# Shaping a minibinder against an HTH HARE-type domain

The target was an HTH HARE-type domain-containing protein from Actinomycetota, and the sequence used may be just one domain of it. Its binding site combined a basic stretch near the N-terminus, a helical surface rich in small and polar side chains, and a charged region beyond. The binder was an 89-residue minibinder.

Target sequence: MAEPKPRKRRPHNELKNAMREYLARKGGGPASISEIKDAVYDEVGEAPDSSFRSALQDERYFVRVERGVFRLRD

Starting binder: SEEYEYISEEEFRESVRLSIRAIKQMLEDGDSLEEVYKEVKENEEVEFLLEAARKSPRARRIFIEIYREAIELSPEMREFVEKVLLALQ

Modelled complex:
């Protein structure tokens, strides 16, 4: 049986840090989850939307503007 | 010692709380329990947290403590939390 497609094994906080860096480059956002996912793909690879959604709950770094849309906290 | 220590206990707690907050926000937004279950099943961070909780009695206690506090939020949250805690077995 062929090995299943590997589930990514990423460093803890890799996704969160990539999103922070992208939003900073964009002047703090705002940006949708889909936009952020596409923008960081080259750095972090494929990851489920739910992983982005939970990381964006970190109120130290992110502010929800509306459903699915976030910006950096000032 | 290596595997657990690359994240702090404080960071572990916060990550567990973030997973709960995401679920709460989905429910407040009107997402169905089925949509919530799907999101959590696919969440790489929750998978990481569950693996840590299986390996470390201290991480397990913290995970259970925080998830149990969420039980009182709603019947939907209770059903969800109980399912997640069962998966910890």
């Amino acid at each position: 049986m062929a090995e299943p497609k590997p589930r990514k094994r990423r460093p803890h906080n890799e996704l969160k840090n990539a999103m922070r860096e992208y939003l900073a480059r964009k002047g703090g956002g705002p940006a949708s989850i889909s936009e952020i996912k596409d923008a960081v793909y080259d750095e972090v690879g494929e990851a489920p939307d739910s992983s982005f959604r939970s990381a964006l709950q970190d109120e130290r770094y992110f502010v929800r503007v509306e459903r699915g849309v976030f910006r950096l906290r000032d | 010692s290596e595997e657990y220590e690359y994240i702090s206990e404080e960071e572990f707690r916060e990550s567990v709380r973030l997973s709960i907050r995401a679920i709460k926000q989905m429910l407040e937004d009107g997402d169905s329990l089925e949509e919530v279950y799907k999101e959590v099943k696919e969440n790489e961070e929750v998978e990481f947290l569950l693996e840590a909780a299986r390996k470390s009695p201290r991480a397990r206690r913290i995970f259970i403590e925080i998830y149990r506090e969420a039980i009182e939020l709603s019947p939907e949250m209770r059903e969800f939390v109980e399912k997640v805690l069962l998966a910890l077995q």

Every structure and outcome described here was computed, and none was measured.

In the starting model, binder helix 2 ran from target N13, past S54, Q57 and D58, to R64 and R67. Helix 3 and the following loop faced target S50 and R53, while helix 4 met R10, H12 and P48. In each round, a script made swaps in the working design, meaning the best binder so far.

## The acidic residues and their neighbours

Round 1 made the swap D29E, and the predicted consequence for complex formation was a loss. At the end of helix 2, binder D29 had formed a salt bridge with target R64 and lain against R67, with a hydrogen bond involving the backbone. The variant could not be placed reliably on the target. Glutamate keeps the charge but adds a methylene group, which suggests that reach mattered here. The swap was dropped.

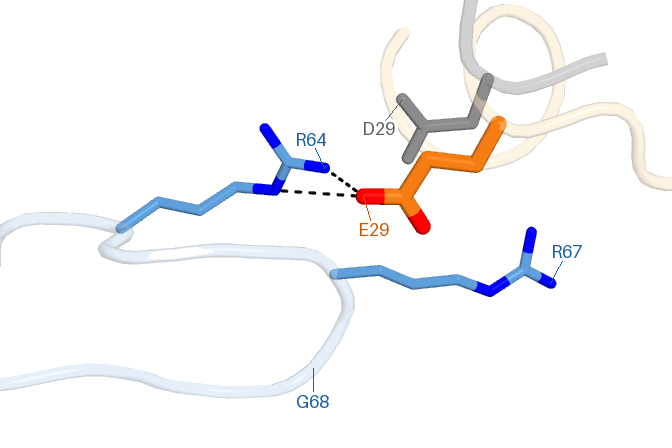
D29E near target R64 and R67, with the old side chain in gray, the new one in orange and target residues in blue. Only one of the repeated predictions is pictured each time, with dashes for its possible hydrogen bonds; the discussion ignores those that don't recur across predictions.

Round 2 installed E14D, E39W and E44D, and the binder was predicted to be inferior. Binder E14, in helix 2, had sat near the like charge of target D58. E39, in helix 3, had paired with target R53, and E44, in helix 4, with R10. The variant had no dependable pose. Removing one salt-bridging acid and shortening another could explain the loss, but no single swap could be blamed, and none was kept.

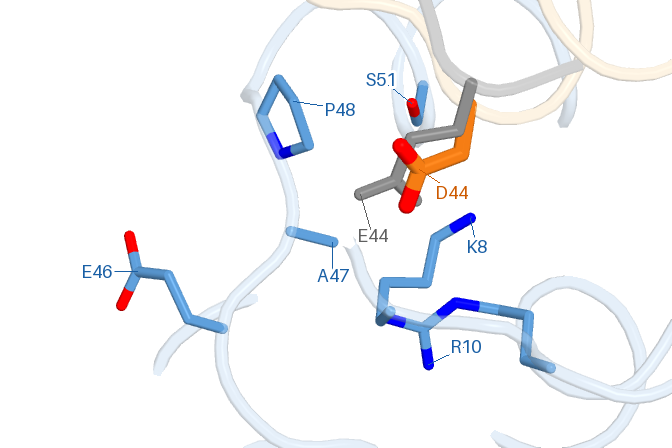
E44D near target R10, P48 and S51, with the variant laid onto the earlier pose.

Round 3 tried E39K alone, and the variant seemed, in the model, to bind less strongly than the working design. Binder E39 had rested against target S50 while pairing with R53. Lysine would bring a positive charge toward that arginine, so repulsion was a plausible cause, although the variant's position was too uncertain to show it. E39 stayed.

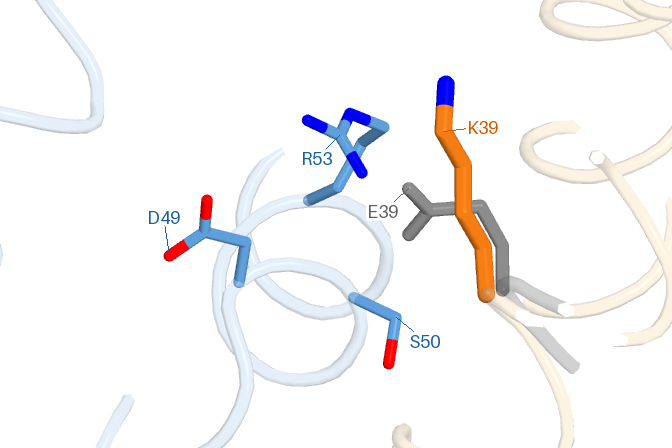
E39K near target D49, S50 and R53, with the variant laid onto the earlier pose.

In round 4, E39Q left the predicted hold on the target about as it was. Glutamine cannot form the salt bridge to target R53, but it keeps glutamate's size and can still hydrogen-bond. Neutralizing this position thus appeared less costly than reversing its charge. The lack of a trustworthy pose made that reading tentative, and the swap was not adopted.

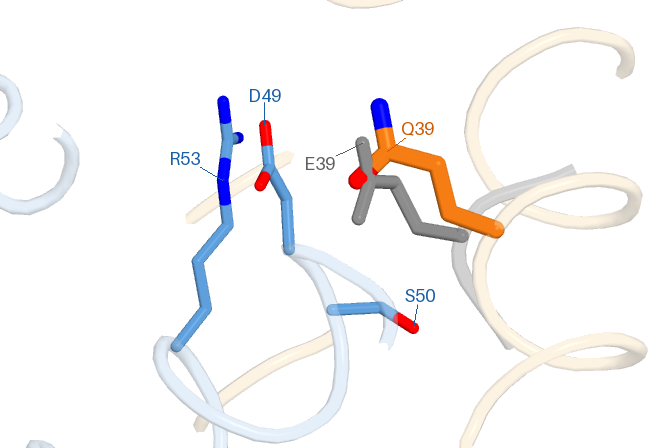
E39Q beside target D49, S50 and R53.

Round 5 combined E11R, E42D and N43H, which produced looser predicted binding. Binder E11, in helix 2, had hydrogen-bonded to target N13, while E42, in helix 3, only grazed P48 and S50. The loop residue N43 had hydrogen-bonded to target S50 and S54. A histidine ring might fit those serines poorly, but with simultaneous changes and no reliable pose, the cause remained open. All were discarded.

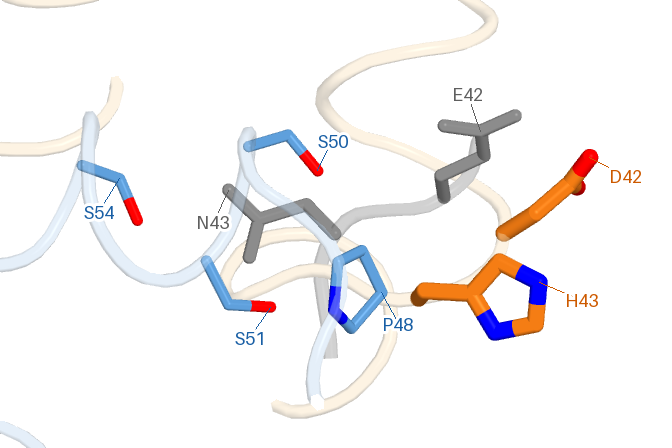
N43H and E42D near target P48, S50, S51 and S54, with the variant laid onto the earlier pose.

## Along helices 2 and 4

Under Q25D, in round 6, the modelled interface became weaker. Binder Q25, in helix 2, had hydrogen-bonded to target Q57 and R64 and lain against the arginine. An acid might seem a natural partner for R64, but aspartate is shorter than glutamine and less favorable in a helix. Either could have mattered, though no clear placement emerged to tell. Q25 remained.

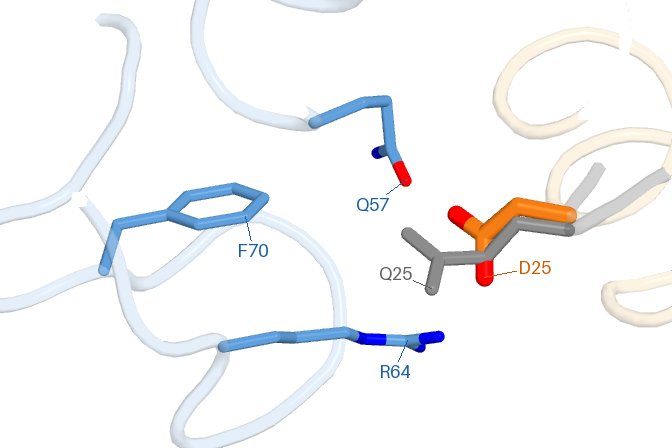
Q25D near target Q57, R64 and F70, with the variant laid onto the earlier pose.

Round 7 brought E44I, with essentially no difference predicted for complex formation. Binder E44 had formed a salt bridge with target R10 and touched P48, whereas isoleucine kept only the proline contact. Perhaps the exposed salt bridge was worth little, or nonpolar contact with the proline ring made up for it. The working design was unchanged.

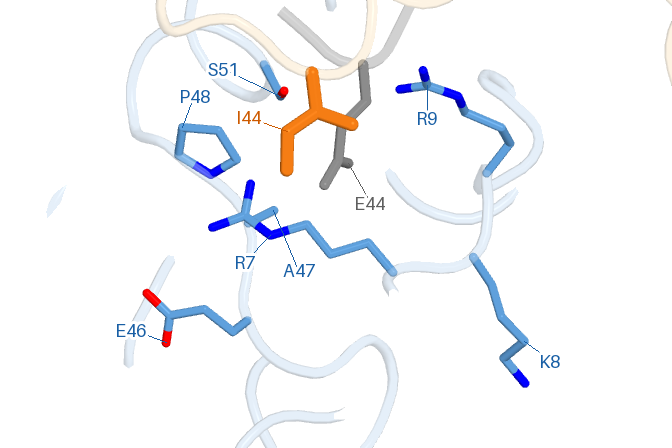
E44I beside target A47, P48 and S51.

With R21E installed in round 8, the binder was predicted to be roughly equivalent. Both arginine and glutamate at this helix 2 position leaned on target Q57, suggesting that the contact relied on the side chain's carbon stem more than its charge. The pose shifted, and binder S15 gained a hydrogen bond to target H12, without a net benefit. R21 was retained.

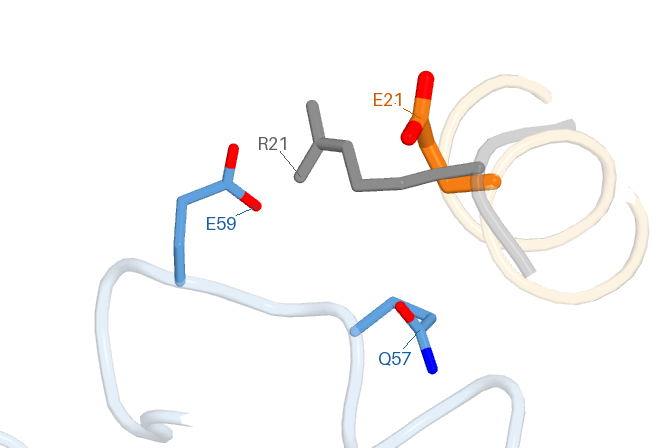
R21E beside target Q57 and E59.

Round 9 tested E47N, and the variant appeared in the prediction to bind about as strongly as the working design. Neither glutamate nor asparagine at this helix 4 position made a steady contact with the target, which probably explains the indifference. The swap was set aside.

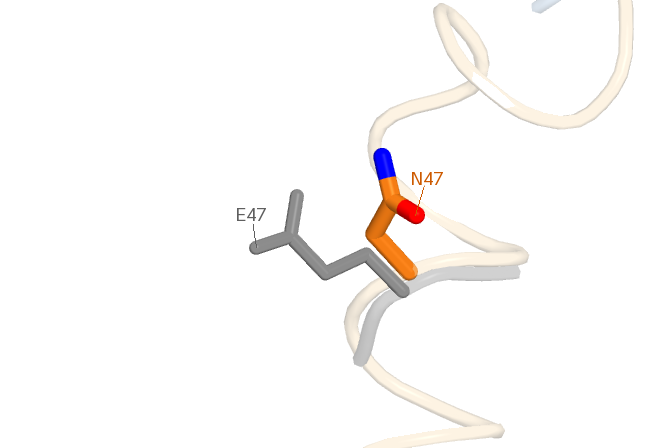
E47N, with the old binder laid onto the new pose and no target residue close enough to be drawn.

## Helix 2 opposite target S54, Q57 and R64

In round 10, Q25W loosened the predicted hold on the target. Tryptophan can stack against arginine, but it lacks the slim amide with which binder Q25 had bonded to target Q57 and R64. The variant found no convincing pose, and its ring may have been too bulky for this polar spot. It was dropped.

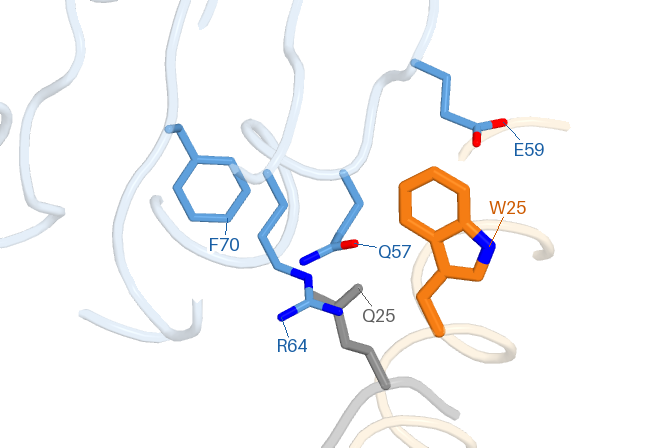
Q25W near target Q57, E59, R64 and F70.

Round 11 introduced L18K, which produced looser binding in the model. Binder L18, midway along helix 2, had nestled against target Q57 and D58. Lysine could in principle pair with D58, but no reliable pose supported that. A charged group may have been costly to bury where leucine had provided nonpolar cover, and L18 stayed.

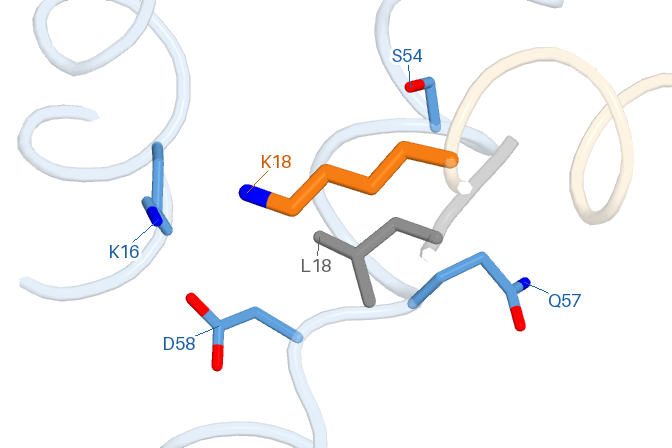
L18K near target K16, S54, Q57 and D58.

Under Q25L, in round 12, the interface was predicted to weaken. Leucine is close to glutamine in bulk and suits a helix, but its side chain cannot hydrogen-bond to target Q57 or R64. Although the variant's placement was uncertain, the result suggested that filling the space was not enough. It was not kept.

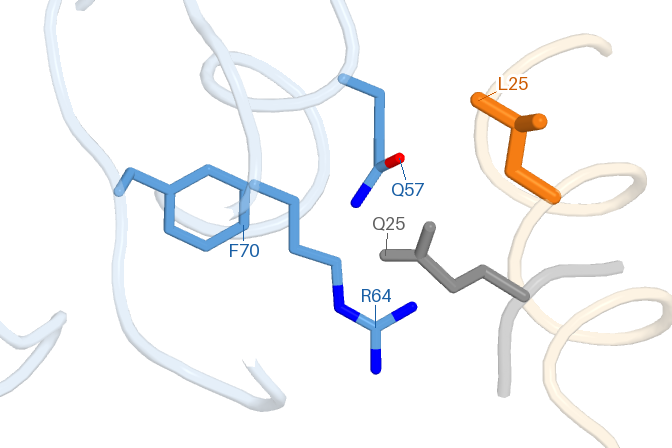
Q25L near target Q57, R64 and F70.

Round 13 made the swap Q25E, and the computed effect on complex formation was negligible. Glutamate preserves glutamine's length and offers a polar tip that could meet target R64. Since aspartate, tryptophan and leucine had all fared worse, binder position 25 seemed to need both that reach and that polarity. This variant also lacked a dependable pose, so no new salt bridge could be claimed, and Q25 remained.

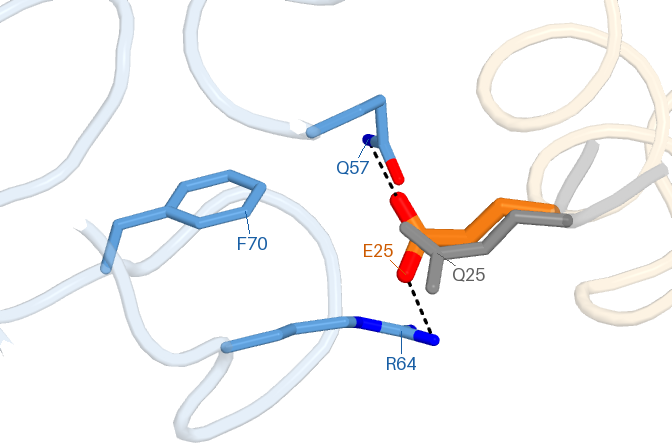
Q25E near target Q57, R64 and F70.

With L18M in round 14, the binder was expected to perform about equally. Methionine kept leucine's contacts with target Q57 and D58 and also reached A55. The pose shifted, and binder E39 gained a hydrogen bond to the backbone of target S50. Set beside the lysine result, this suggested a preference for nonpolar side chains at position 18. The added contacts brought no advantage, so leucine stayed.

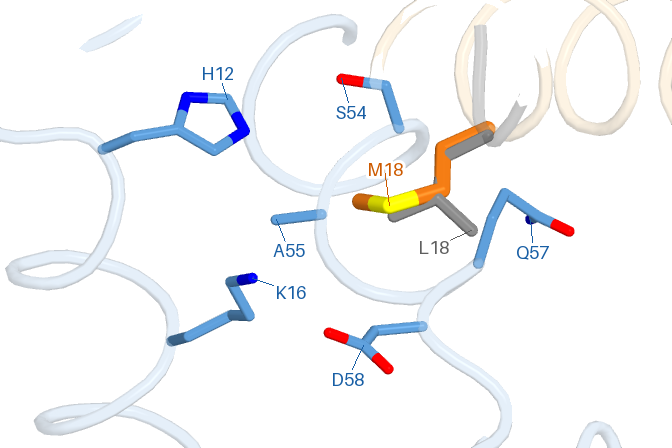
L18M beside target A55, Q57 and D58.

Round 15 joined E11H, A22S and E42V, and the variant seemed to bind less strongly in the prediction. Binder E11 had hydrogen-bonded to target N13, A22 in helix 2 had sat against S54, and E42 had only brushed P48 and S50. Serine and valine both favor helices less than the residues they replaced, which may have contributed. Without a reliable pose or separate tests, the loss could not be assigned, and none of the swaps was kept.

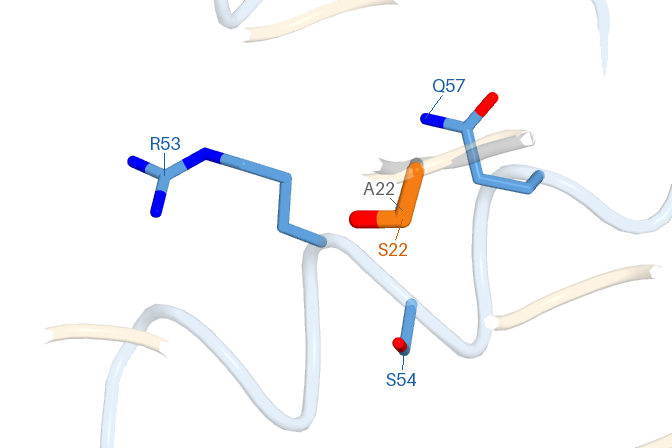
A22S near target R53, S54 and Q57.

## Around target H12 and the P48 to S54 stretch

In round 16, A22M, L33Y and E44Y together left the predicted hold far tighter. Binder A22 had touched only target S54, whereas methionine also lay against R53. Y44 gave up the salt bridge to target R10, but covered A47 as well as P48 and made a backbone-mediated hydrogen bond with S51. Position 33, in helix 3, had no steady target contact before or after. Elsewhere, binder E45 came to rest on target H12.

The larger side chains at positions 22 and 44 plausibly fitted the surface more closely, but no swap was isolated, and an indirect effect of Y33 could not be excluded. All three entered the working design.

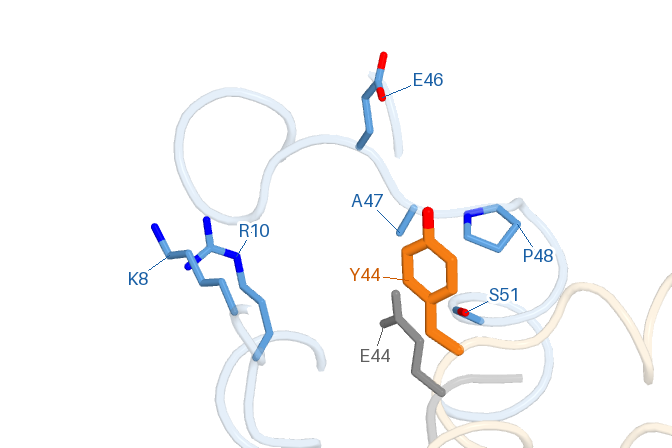
E44Y beside target A47, P48 and S51.

Round 17 added E45I, which produced tighter predicted binding. In helix 4, binder E45 had lain against target H12, and isoleucine kept that contact while also meeting S51. New contacts appeared between binder Y6 and target R9 and between binder F48 and target P11, and binder S15 hydrogen-bonded to H12. A nonpolar side chain probably suited the histidine ring's face better than a carboxylate that had to shed water. I45 was carried forward.

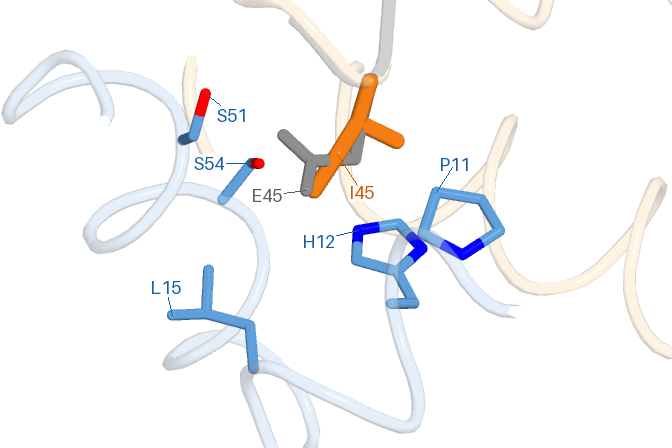
E45I near target P11, H12 and S51.

Under E14Y, E42R and N43H, in round 18, the modelled interface became far weaker. Binder E14, though still near target D58, had by then formed salt bridges with K16 and R60, which tyrosine could not replace. E42 had merely skimmed target P48, while N43 had hydrogen-bonded to S50 and S54. The variant could not be positioned reliably. N43H had also appeared in the loss of round 5, which made it suspect, but it was never tested alone. All were discarded.

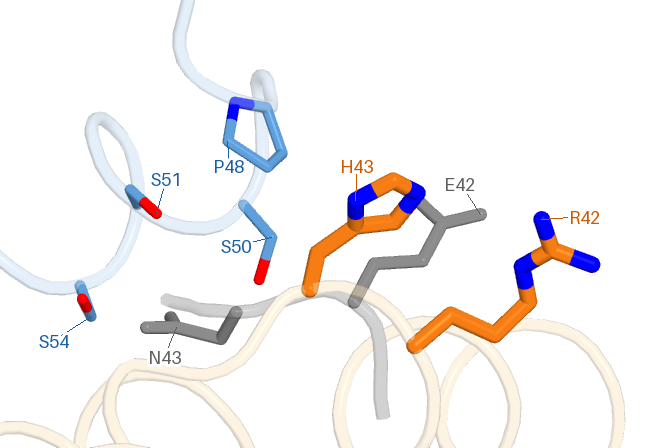
N43H and E42R near target P48, S50, S51 and S54, with the variant laid onto the earlier pose.

Round 19 made the swap S19T, and the predicted consequence for complex formation was a gain. Binder S19, in helix 2, had made no steady target contact, while threonine lightly touched target H12 and S54. Binder E11 now rested against target N13 and E39 hydrogen-bonded to S50, although the contact between binder Y6 and target R9 was lost. The extra methyl group may have helped seat the helix, but such light contact did not fully explain the gain. T19 was kept.

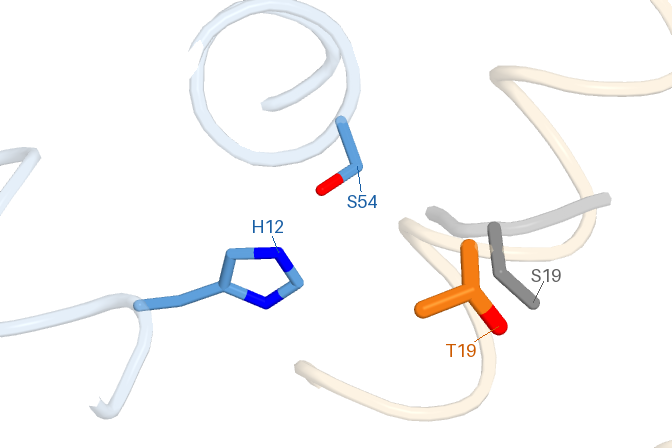
S19T near target H12 and S54.

## The whole interface

The best design carried S19T, A22M, L33Y, E44Y and E45I. It was predicted to bind far better than the starting binder, and its interface was modelled with confidence.

Final binder: SEEYEYISEEEFRESVRLTIRMIKQMLEDGDSYEEVYKEVKENYIVEFLLEAARKSPRARRIFIEIYREAIELSPEMREFVEKVLLALQ

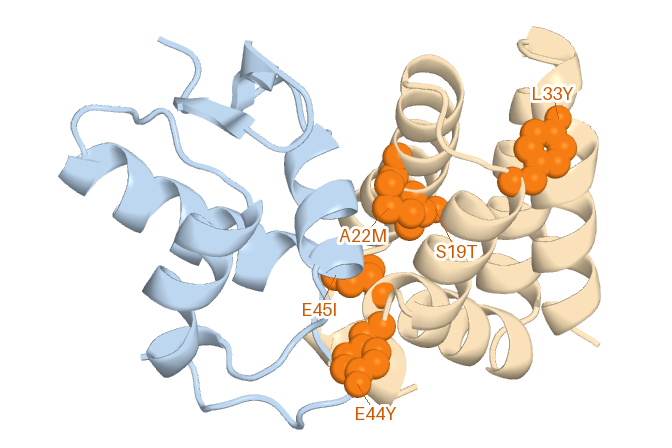
The final complex, with the target in pale blue, the binder in pale orange and side chains that differ from the start as orange spheres.

The predictions favored close, largely nonpolar contact alongside well-fitted polar groups. Binder I45 covered target R10, P11 and H12, with T19 also near H12, and a nonpolar leucine or methionine suited position 18 against Q57 and D58. M22 on target S50, R53 and S54, and Y44 on A47 and P48, were favored as part of a set that included Y33.

On the polar side, the models favored keeping aspartate at binder position 29 for target R64 and R67, a glutamine-length polar side chain at 25 for R64, and glutamate at 39 for R53 and S50. Binder E11, E14 and N43 also made polar contacts worth preserving, though they were changed only in groups. The predictions argued against lysine at binder positions 18 and 39, a longer acid at 29, and a short, bulky or purely nonpolar replacement at 25.